# Substitutions in a minibinder against a Streptomyces cupin domain

The target is a cupin domain-containing protein from an unclassified Streptomyces.

Target sequence: MAPAPPGVRTAPLERHDAVPEPATTTTPAPDLAPGPAPSPRTAAPETPSLEGWSIVHVDDSVPWIPWGSDGKARARLTARADGYLMALVEAEPGYVTDPHTHAHTEFLYVIEGDCVNQGVPMTTGDVFAAAAGSRHSHFEALTPVRYLSVFKLPQDREDG

Starting binder sequence: MKSVDEQMRELEEEAKKFKPRNDADRRLVETVLEFVLLRKSKNPNEEAQREFIKEVKERMKKRQ

Predicted complex (target, then binder):
């Protein structure tokens, strides 16, 4: 009995594609005759609730803020929920964060670039989680770095 | 000259009263209110804060 043919092409053709590939999105037909004639009742689709959700299209409408104290980074504050905030950070080479103690756990994902964090080299795709109470003594960008940071927004000491 | 703390307090009050007309305006307001809280830990540089305040006030004035 012959084995299955080995002719499956497995390597996807890498494309320099400036135009998005067509999605698998079904184009709606302009005028199907849908009439729910014999059905006694058809419930209308409900609009999903967005209560408690934060969904952000990150574009030029999301303002930049300065980040760090050395003028070498800027951030966009994007999604927010339950006191947490996602900051999309762009740092120039040589950006160094100020030493601090984490008041709350912070998560970070390196989207692109090379940095050194707590003496550990990190690169594109690397992540960390720093527990509340941990000390962040050194984060330094070695190249241009883009990263996503998730942390809890500080609260004022006095609620009034 | 007002201190940065006073200027940020004024900007916060302006942002609370600003009437957004679109998503960009809403994000600008949200960013200001969050920056008020973050500046003590994430950006203590007063010159950068003053530049941010100036830019936001200009944007809010343009959109009114």
């Amino acid at each position: 009995m012959a084995p299955a043919p080995p002719g499956v092409r497995t390597a996807p053709l890498e494309r320099h594609d400036a135009v998005p590939e067509p999605a698998t999105t079904t184009t709606p037909a302009p005028d199907l005759a849908p009439g729910p004639a014999p059905s006694p009742r058809t419930a209308a689709p409900e609009t999903p609730s967005l209560e408690g959700w934060s969904i952000v299209h990150v574009d030029d409408s999301v303002p930049w803020i300065p980040w760090g104290s050395d003028g070498k980074a800027r951030a966009r504050l994007t999604a927010r929920a339950d006191g947490y905030l996602m900051a999309l950070v762009e740092a120039e080479p040589g950006y160094v964060t100020d030493p601090h103690t984490h008041a709350h756990t912070e998560f970070l994902y390196v989207i692109e670039g090379d940095c050194v964090n707590q003496g550990v080299p990190m690169t594109t795709g690397d992540v960390f989680a720093a527990a509340a109470g941990s000390r962040h003594s050194h984060f330094e960008a070695l190249t241009p770095v883009r990263y996503l940071s998730v942390f809890k927004l500080p609260q004022d000491r006095e609620d009034g | 000259m007002k201190s940065v703390d006073e200027q940020m307090r004024e900007l916060e009050e302006e942002a609370k009263k600003f009437k957004p007309r679109n998503d960009a305006d809403r994000r600008l307001v949200e960013t200001v209110l969050e920056f008020v809280l973050l500046r003590k830990s994430k950006n203590p540089n007063e010159e950068a804060q003053r530049e941010f305040i100036k830019e936001v006030k200009e944007r809010m004035k343009k959109r009114q």

Every structure and every verdict on binding here comes from computation rather than measurement.

## 1. L38M and R59L

Binder L38, in helix 2, rests against target L77, F151 and L153, while binder R59, in helix 3, grazes target P63. Introduced together, L38M and R59L leave predicted affinity about the same, so the starting design remains the parent, the best design so far. M38 keeps target L77 and F151 and trades L153 for W67; L59 makes no lasting contact. Methionine probably serves as another flexible, nonpolar filler for this hydrophobic patch.

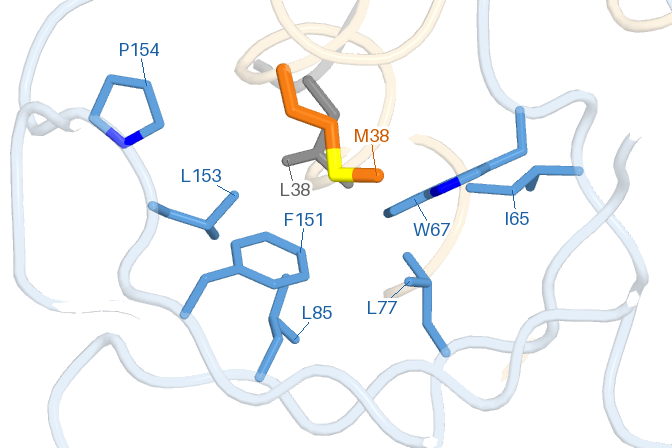
L38M, with the old side chain in gray, the new in orange, and target residues including W67, L77, F151 and L153 in blue. These views use one predicted model apiece and draw its polar contacts as dashes; only those that persist from model to model count as bonds in the text.

## 2. L37K and L38Q

Both binder leucines touch target L153, and L38 also reaches L77 and F151. The predicted verdict on L37K with L38Q is a large loss, and the parent stays. The candidate cannot be placed reliably on the target. Polar groups plausibly suit this greasy surface poorly, though neither substitution is tested alone.

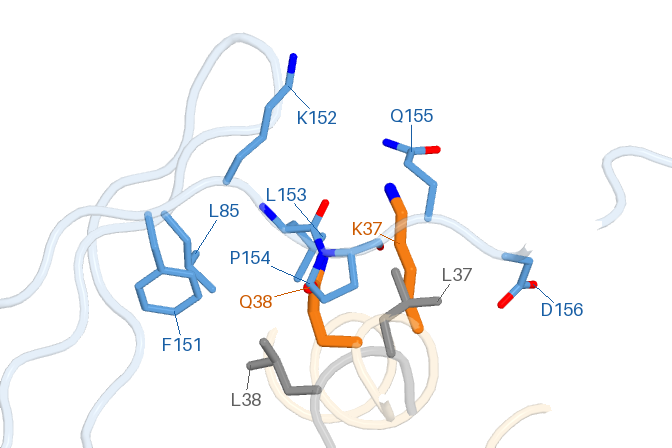
L37K and L38Q laid onto the parent's pose, near target F151, L153 and P154.

## 3. L28G

Binder L28, in helix 2, lies against target P63. Computationally, the candidate carrying L28G binds less well than the parent and is dropped. No dependable pose emerges. Glycine removes the side chain and favors helices poorly, so either lost packing or a looser helix could be responsible.

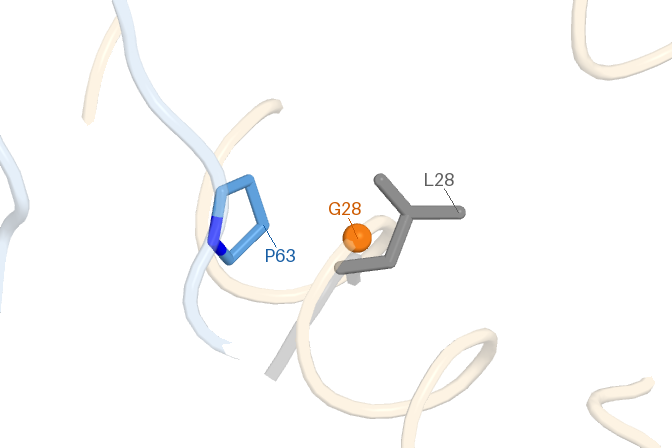
L28G beside target P63.

## 4. N45V and F52I

Binder loop residue N45 hydrogen-bonds to the backbone of target S69, and F52, in helix 3, covers target I65 and P66. Once N45V and F52I are introduced, the design becomes a much weaker predicted binder and is discarded. Its placement is uncertain. Valine cannot form a side-chain hydrogen bond, and isoleucine lacks a broad aromatic face; either could matter.

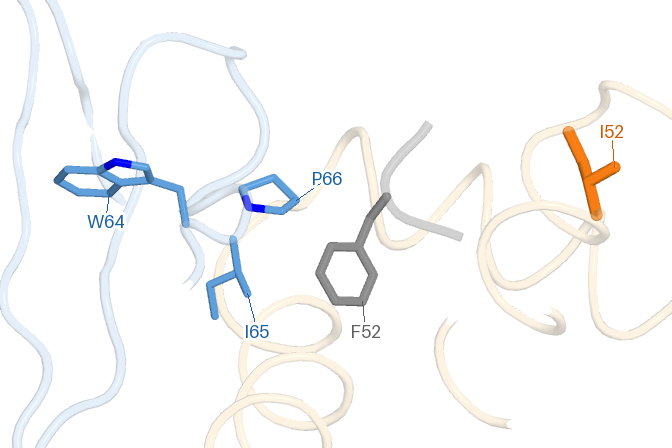
F52I laid onto the parent's pose, near target W64, I65 and P66.

## 5. F35L and A48V

Binder F35, in helix 2, also meets target I65 and P66, and A48, in helix 3, sits against P66. The pairing of F35L and A48V is worth a look because it sharply impairs modelled binding. The candidate has no trustworthy pose, and the parent is retained. Losing a ring, adding bulk, or both may spoil the fit around the target proline.

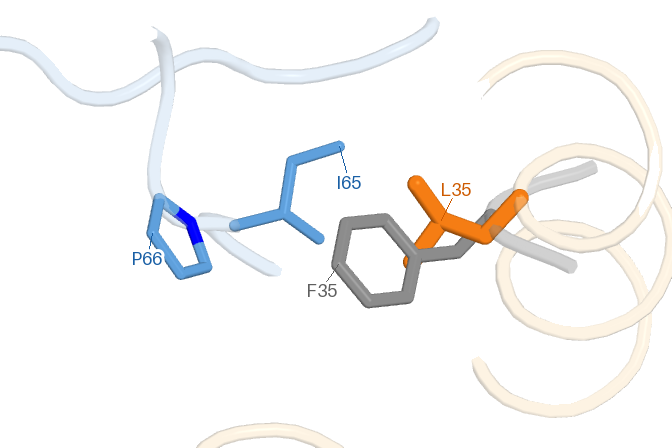
F35L beside target I65 and P66.

## 6. E34L and L38R

Binder E34, in helix 2, forms a salt bridge with target R80 and touches L77, L85 and L153. One turn along, binder L38 occupies the hydrophobic patch. Introduced together, E34L and L38R severely compromise predicted affinity, and neither is kept. With no reliable pose, the reason is conjecture: the pair removes the acid facing target R80 and puts a positive charge against nonpolar residues.

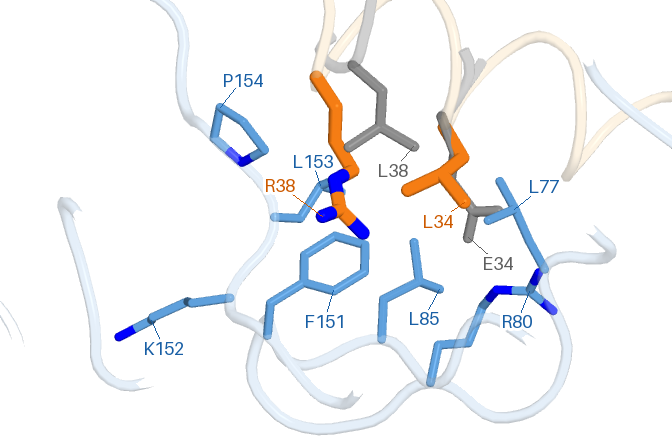
E34L and L38R laid onto the parent's pose, near target L77, R80, F151 and L153.

## 7. A24T

Binder A24, in helix 2, contacts target S61. The computed verdict on A24T is neutral, leaving the parent in place. T24 touches the same serine, and its added hydroxyl apparently finds no partner on the target.

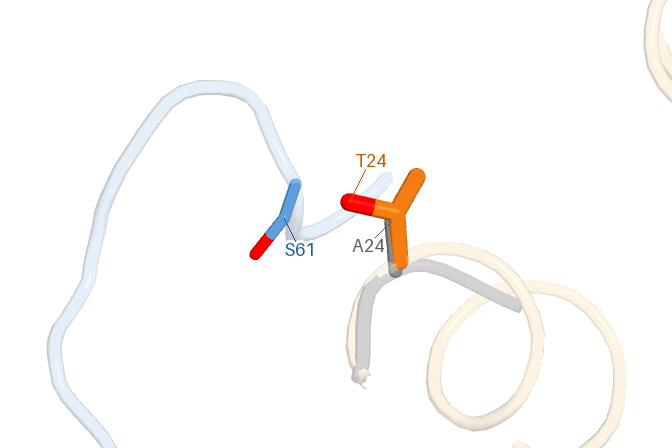
A24T beside target S61.

## 8. L37V

Binder L37, in helix 2, leans on target L153. Computationally, the candidate carrying L37V binds far more favorably than the parent and replaces it.

V37 still touches target L153, and the contact changes lie elsewhere. Binder T31 gains a hydrogen bond to target R80, and binder R59 bonds to the backbone of target D60 and S61. Meanwhile, binder K42 loses its backbone bond to target G68 and its contact with F151, and binder N43 loses its bond to the target P66 backbone. The shorter side chain may let the binder settle differently, but the local contact alone does not explain the gain.

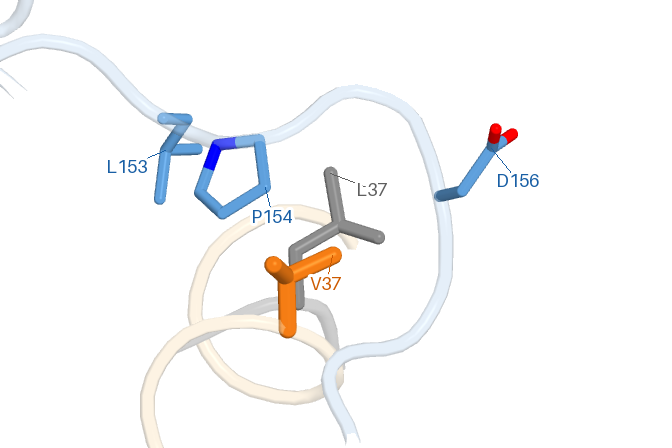
L37V near target L153, P154 and D156.

## 9. L28F and K42Y

Binder L28 lay against target P63 in the starting design, and loop residue K42 now rests on target W67. Once L28F and K42Y are introduced, predicted binding becomes much weaker, so the parent stands. F28 touches target P63, while Y42 meets target W67 and G68 and hydrogen-bonds to the P66 backbone. These reasonable-looking contacts do not account for the loss, although either ring might be awkward to accommodate.

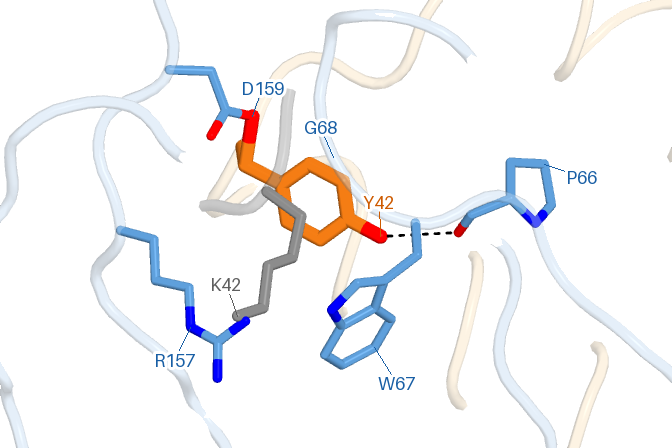
K42Y near target P66, W67 and G68.

## 10. E34D and K42M

Binder E34 pairs with target R80 amid L77, L85 and L153, and binder K42 contacts target W67. E34D with K42M deserves attention because it improves predicted binding, and both are carried forward. D34 keeps the salt bridge and target L153 but no longer reaches L77, while M42 touches target W67 and G68. Binder T31 loses its hydrogen bond to target R80. An uncharged methionine may suit the tryptophan better, but the credit cannot be assigned to either substitution.

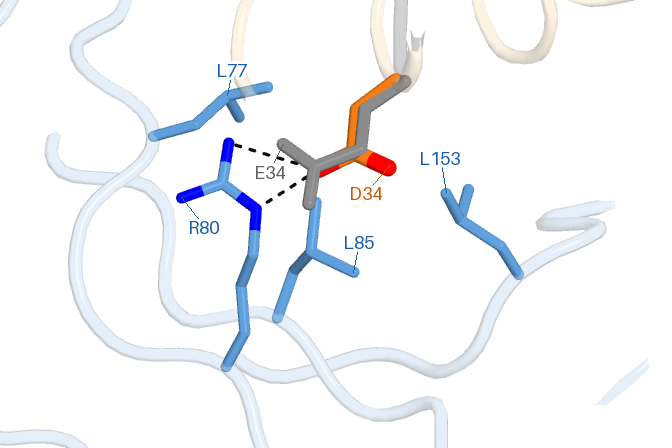
E34D among target L77, R80, L85 and L153.

## 11. A24Q

In this parent, binder A24 only brushes target S61. Introduced into the binder, A24Q gives an essentially conserved predicted affinity and is not adopted. Q24 makes fuller contact with the serine. As with threonine, the result suggests a tolerant position that contributes little.

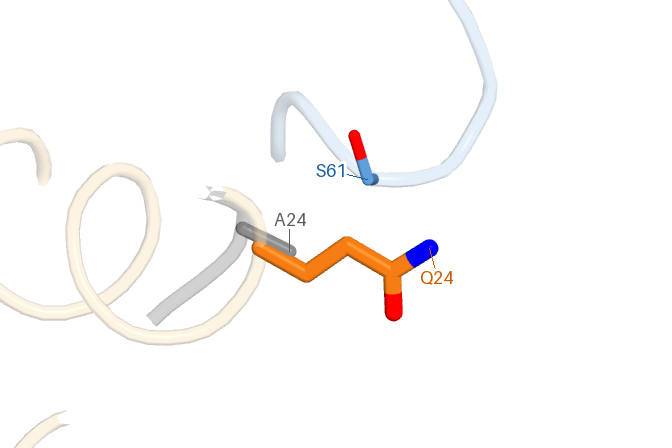
A24Q beside target S61.

## 12. S41I

Binder S41, at the end of helix 2, scarcely reaches target D156. The predicted verdict on S41I is neutral, and serine stays. I41 settles against target P154, a nonpolar contact that may be too peripheral to help.

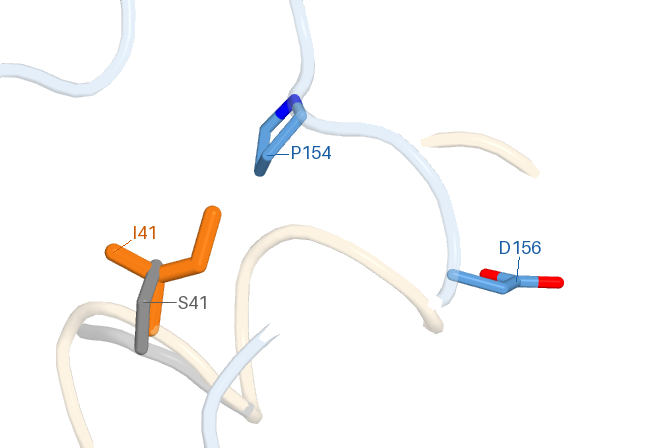
S41I near target P154 and D156.

## 13. R27N and E30D

In helix 2, binder R27 touches target V56, while binder E30 engages target R80 through packing, a salt bridge and a backbone hydrogen bond. Computationally, the candidate carrying R27N and E30D binds more favorably and becomes the parent. N27 hydrogen-bonds to target S61 and lies against V62. D30 keeps the packing and backbone bond but gives up the salt bridge. Shorter polar side chains may fit this stretch more neatly, though their separate effects are unknown.

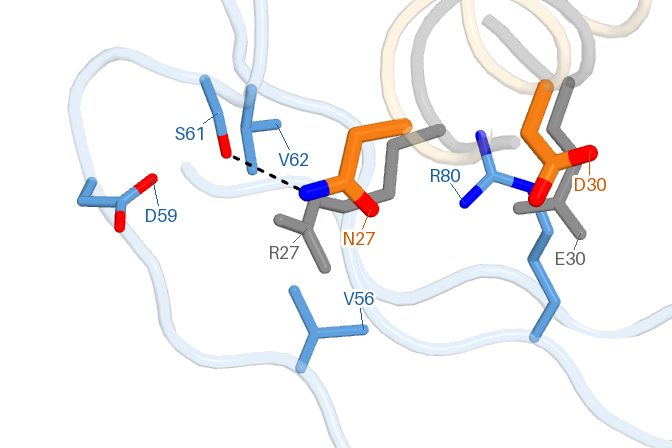
R27N and E30D near target V56, S61, V62 and R80.

## 14. F18L and N43K

Both positions lie in binder loops: F18 has no persistent target contact, and N43 skims target G68, S69 and D98. With F18L and N43K, the design is predicted to bind neither more tightly nor more weakly, and the parent is unchanged. L18 remains out of steady contact, and K43 only grazes target G68 and S69, which probably explains the indifference. Shifts elsewhere, including binder D30 trading its backbone bond to target R80 for a salt bridge, bring no net benefit.

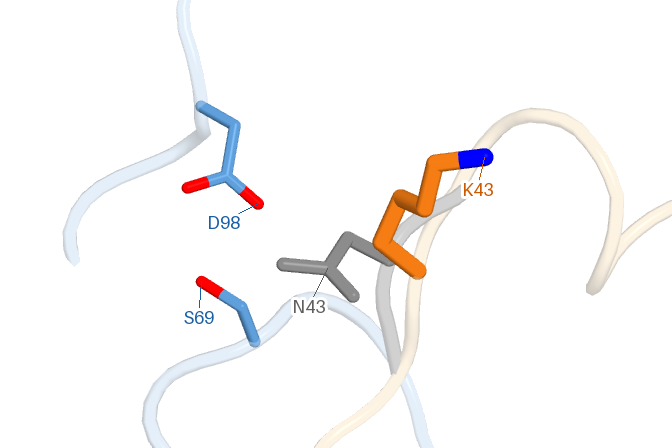
N43K near target S69 and D98.

## 15. N45P and M60L

Binder N45 hydrogen-bonds to the backbone of target G68 and S69 and touches S69 and G71. Binder M60, in helix 3, has no stable target partner. N45P with M60L is instructive because it hardly moves modelled binding; the parent is kept. P45 loses the hydrogen bonds yet retains the packing, L60 still lacks a partner, and binder R59 slips off target P63. Proline may compensate by stiffening the loop, or those bonds may add little.

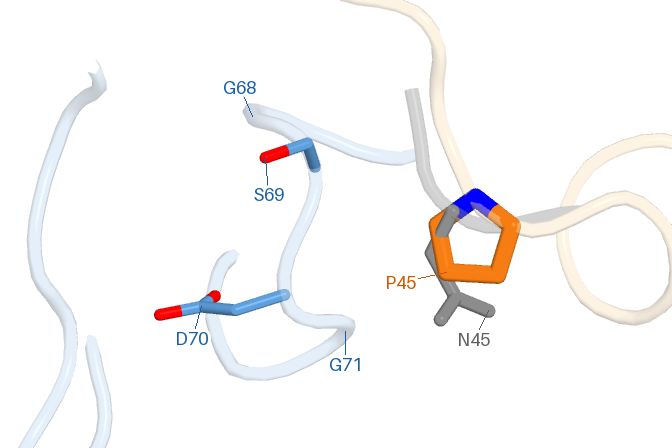
N45P beside target G68, S69, D70 and G71.

## 16. N27Y

Binder N27 hydrogen-bonds to target S61 and contacts V62. Introducing N27Y leaves predicted affinity roughly level, so asparagine remains. Y27 spreads across target V56, S61 and V62 and bonds to the H57 backbone, apparently exchanging one workable set of contacts for another.

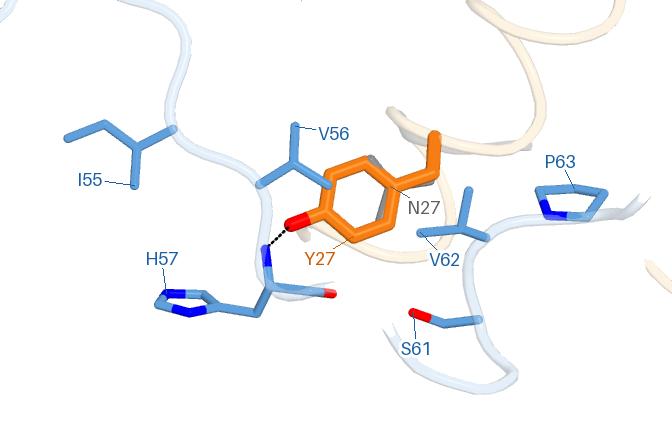
N27Y near target V56, H57, S61 and V62.

## What this target wants from a binder

The best design is candidate 13, which carries R27N, E30D, E34D, L37V and K42M and is predicted to bind far better than the start.

Final binder sequence: MKSVDEQMRELEEEAKKFKPRNDADRNLVDTVLDFVVLRKSMNPNEEAQREFIKEVKERMKKRQ

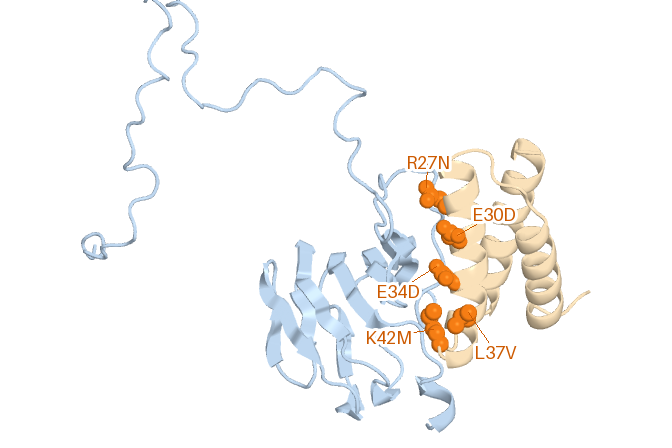
The whole final complex, with the target in pale blue, the binder in pale orange and side chains that differ from the start as orange spheres.

The predictions favor nonpolar side chains on two target surfaces. At the patch formed by target L77, F151 and L153, they favor valine at binder position 37, the only gain traced to a single substitution, and leucine or methionine at 38. Over target I65 and P66, they favor keeping the binder's aromatic F35 and F52 and small A48, although these were changed only in paired substitutions.

Around this core, the favored binder has an acid at 34 to pair with target R80, aspartate at 30, and methionine at 42 against target W67. Binder position 27 accepts asparagine or tyrosine, both able to pack and hydrogen-bond, and 45 accepts asparagine or proline. Binder positions 24, 41 and 43 tolerate the replacements tried without gaining from them.

The predictions argue against glycine at binder position 28 and against combining F28 with Y42. They also disfavor every candidate with a polar or charged side chain at 37 or 38, so that face of the helix is best kept hydrophobic.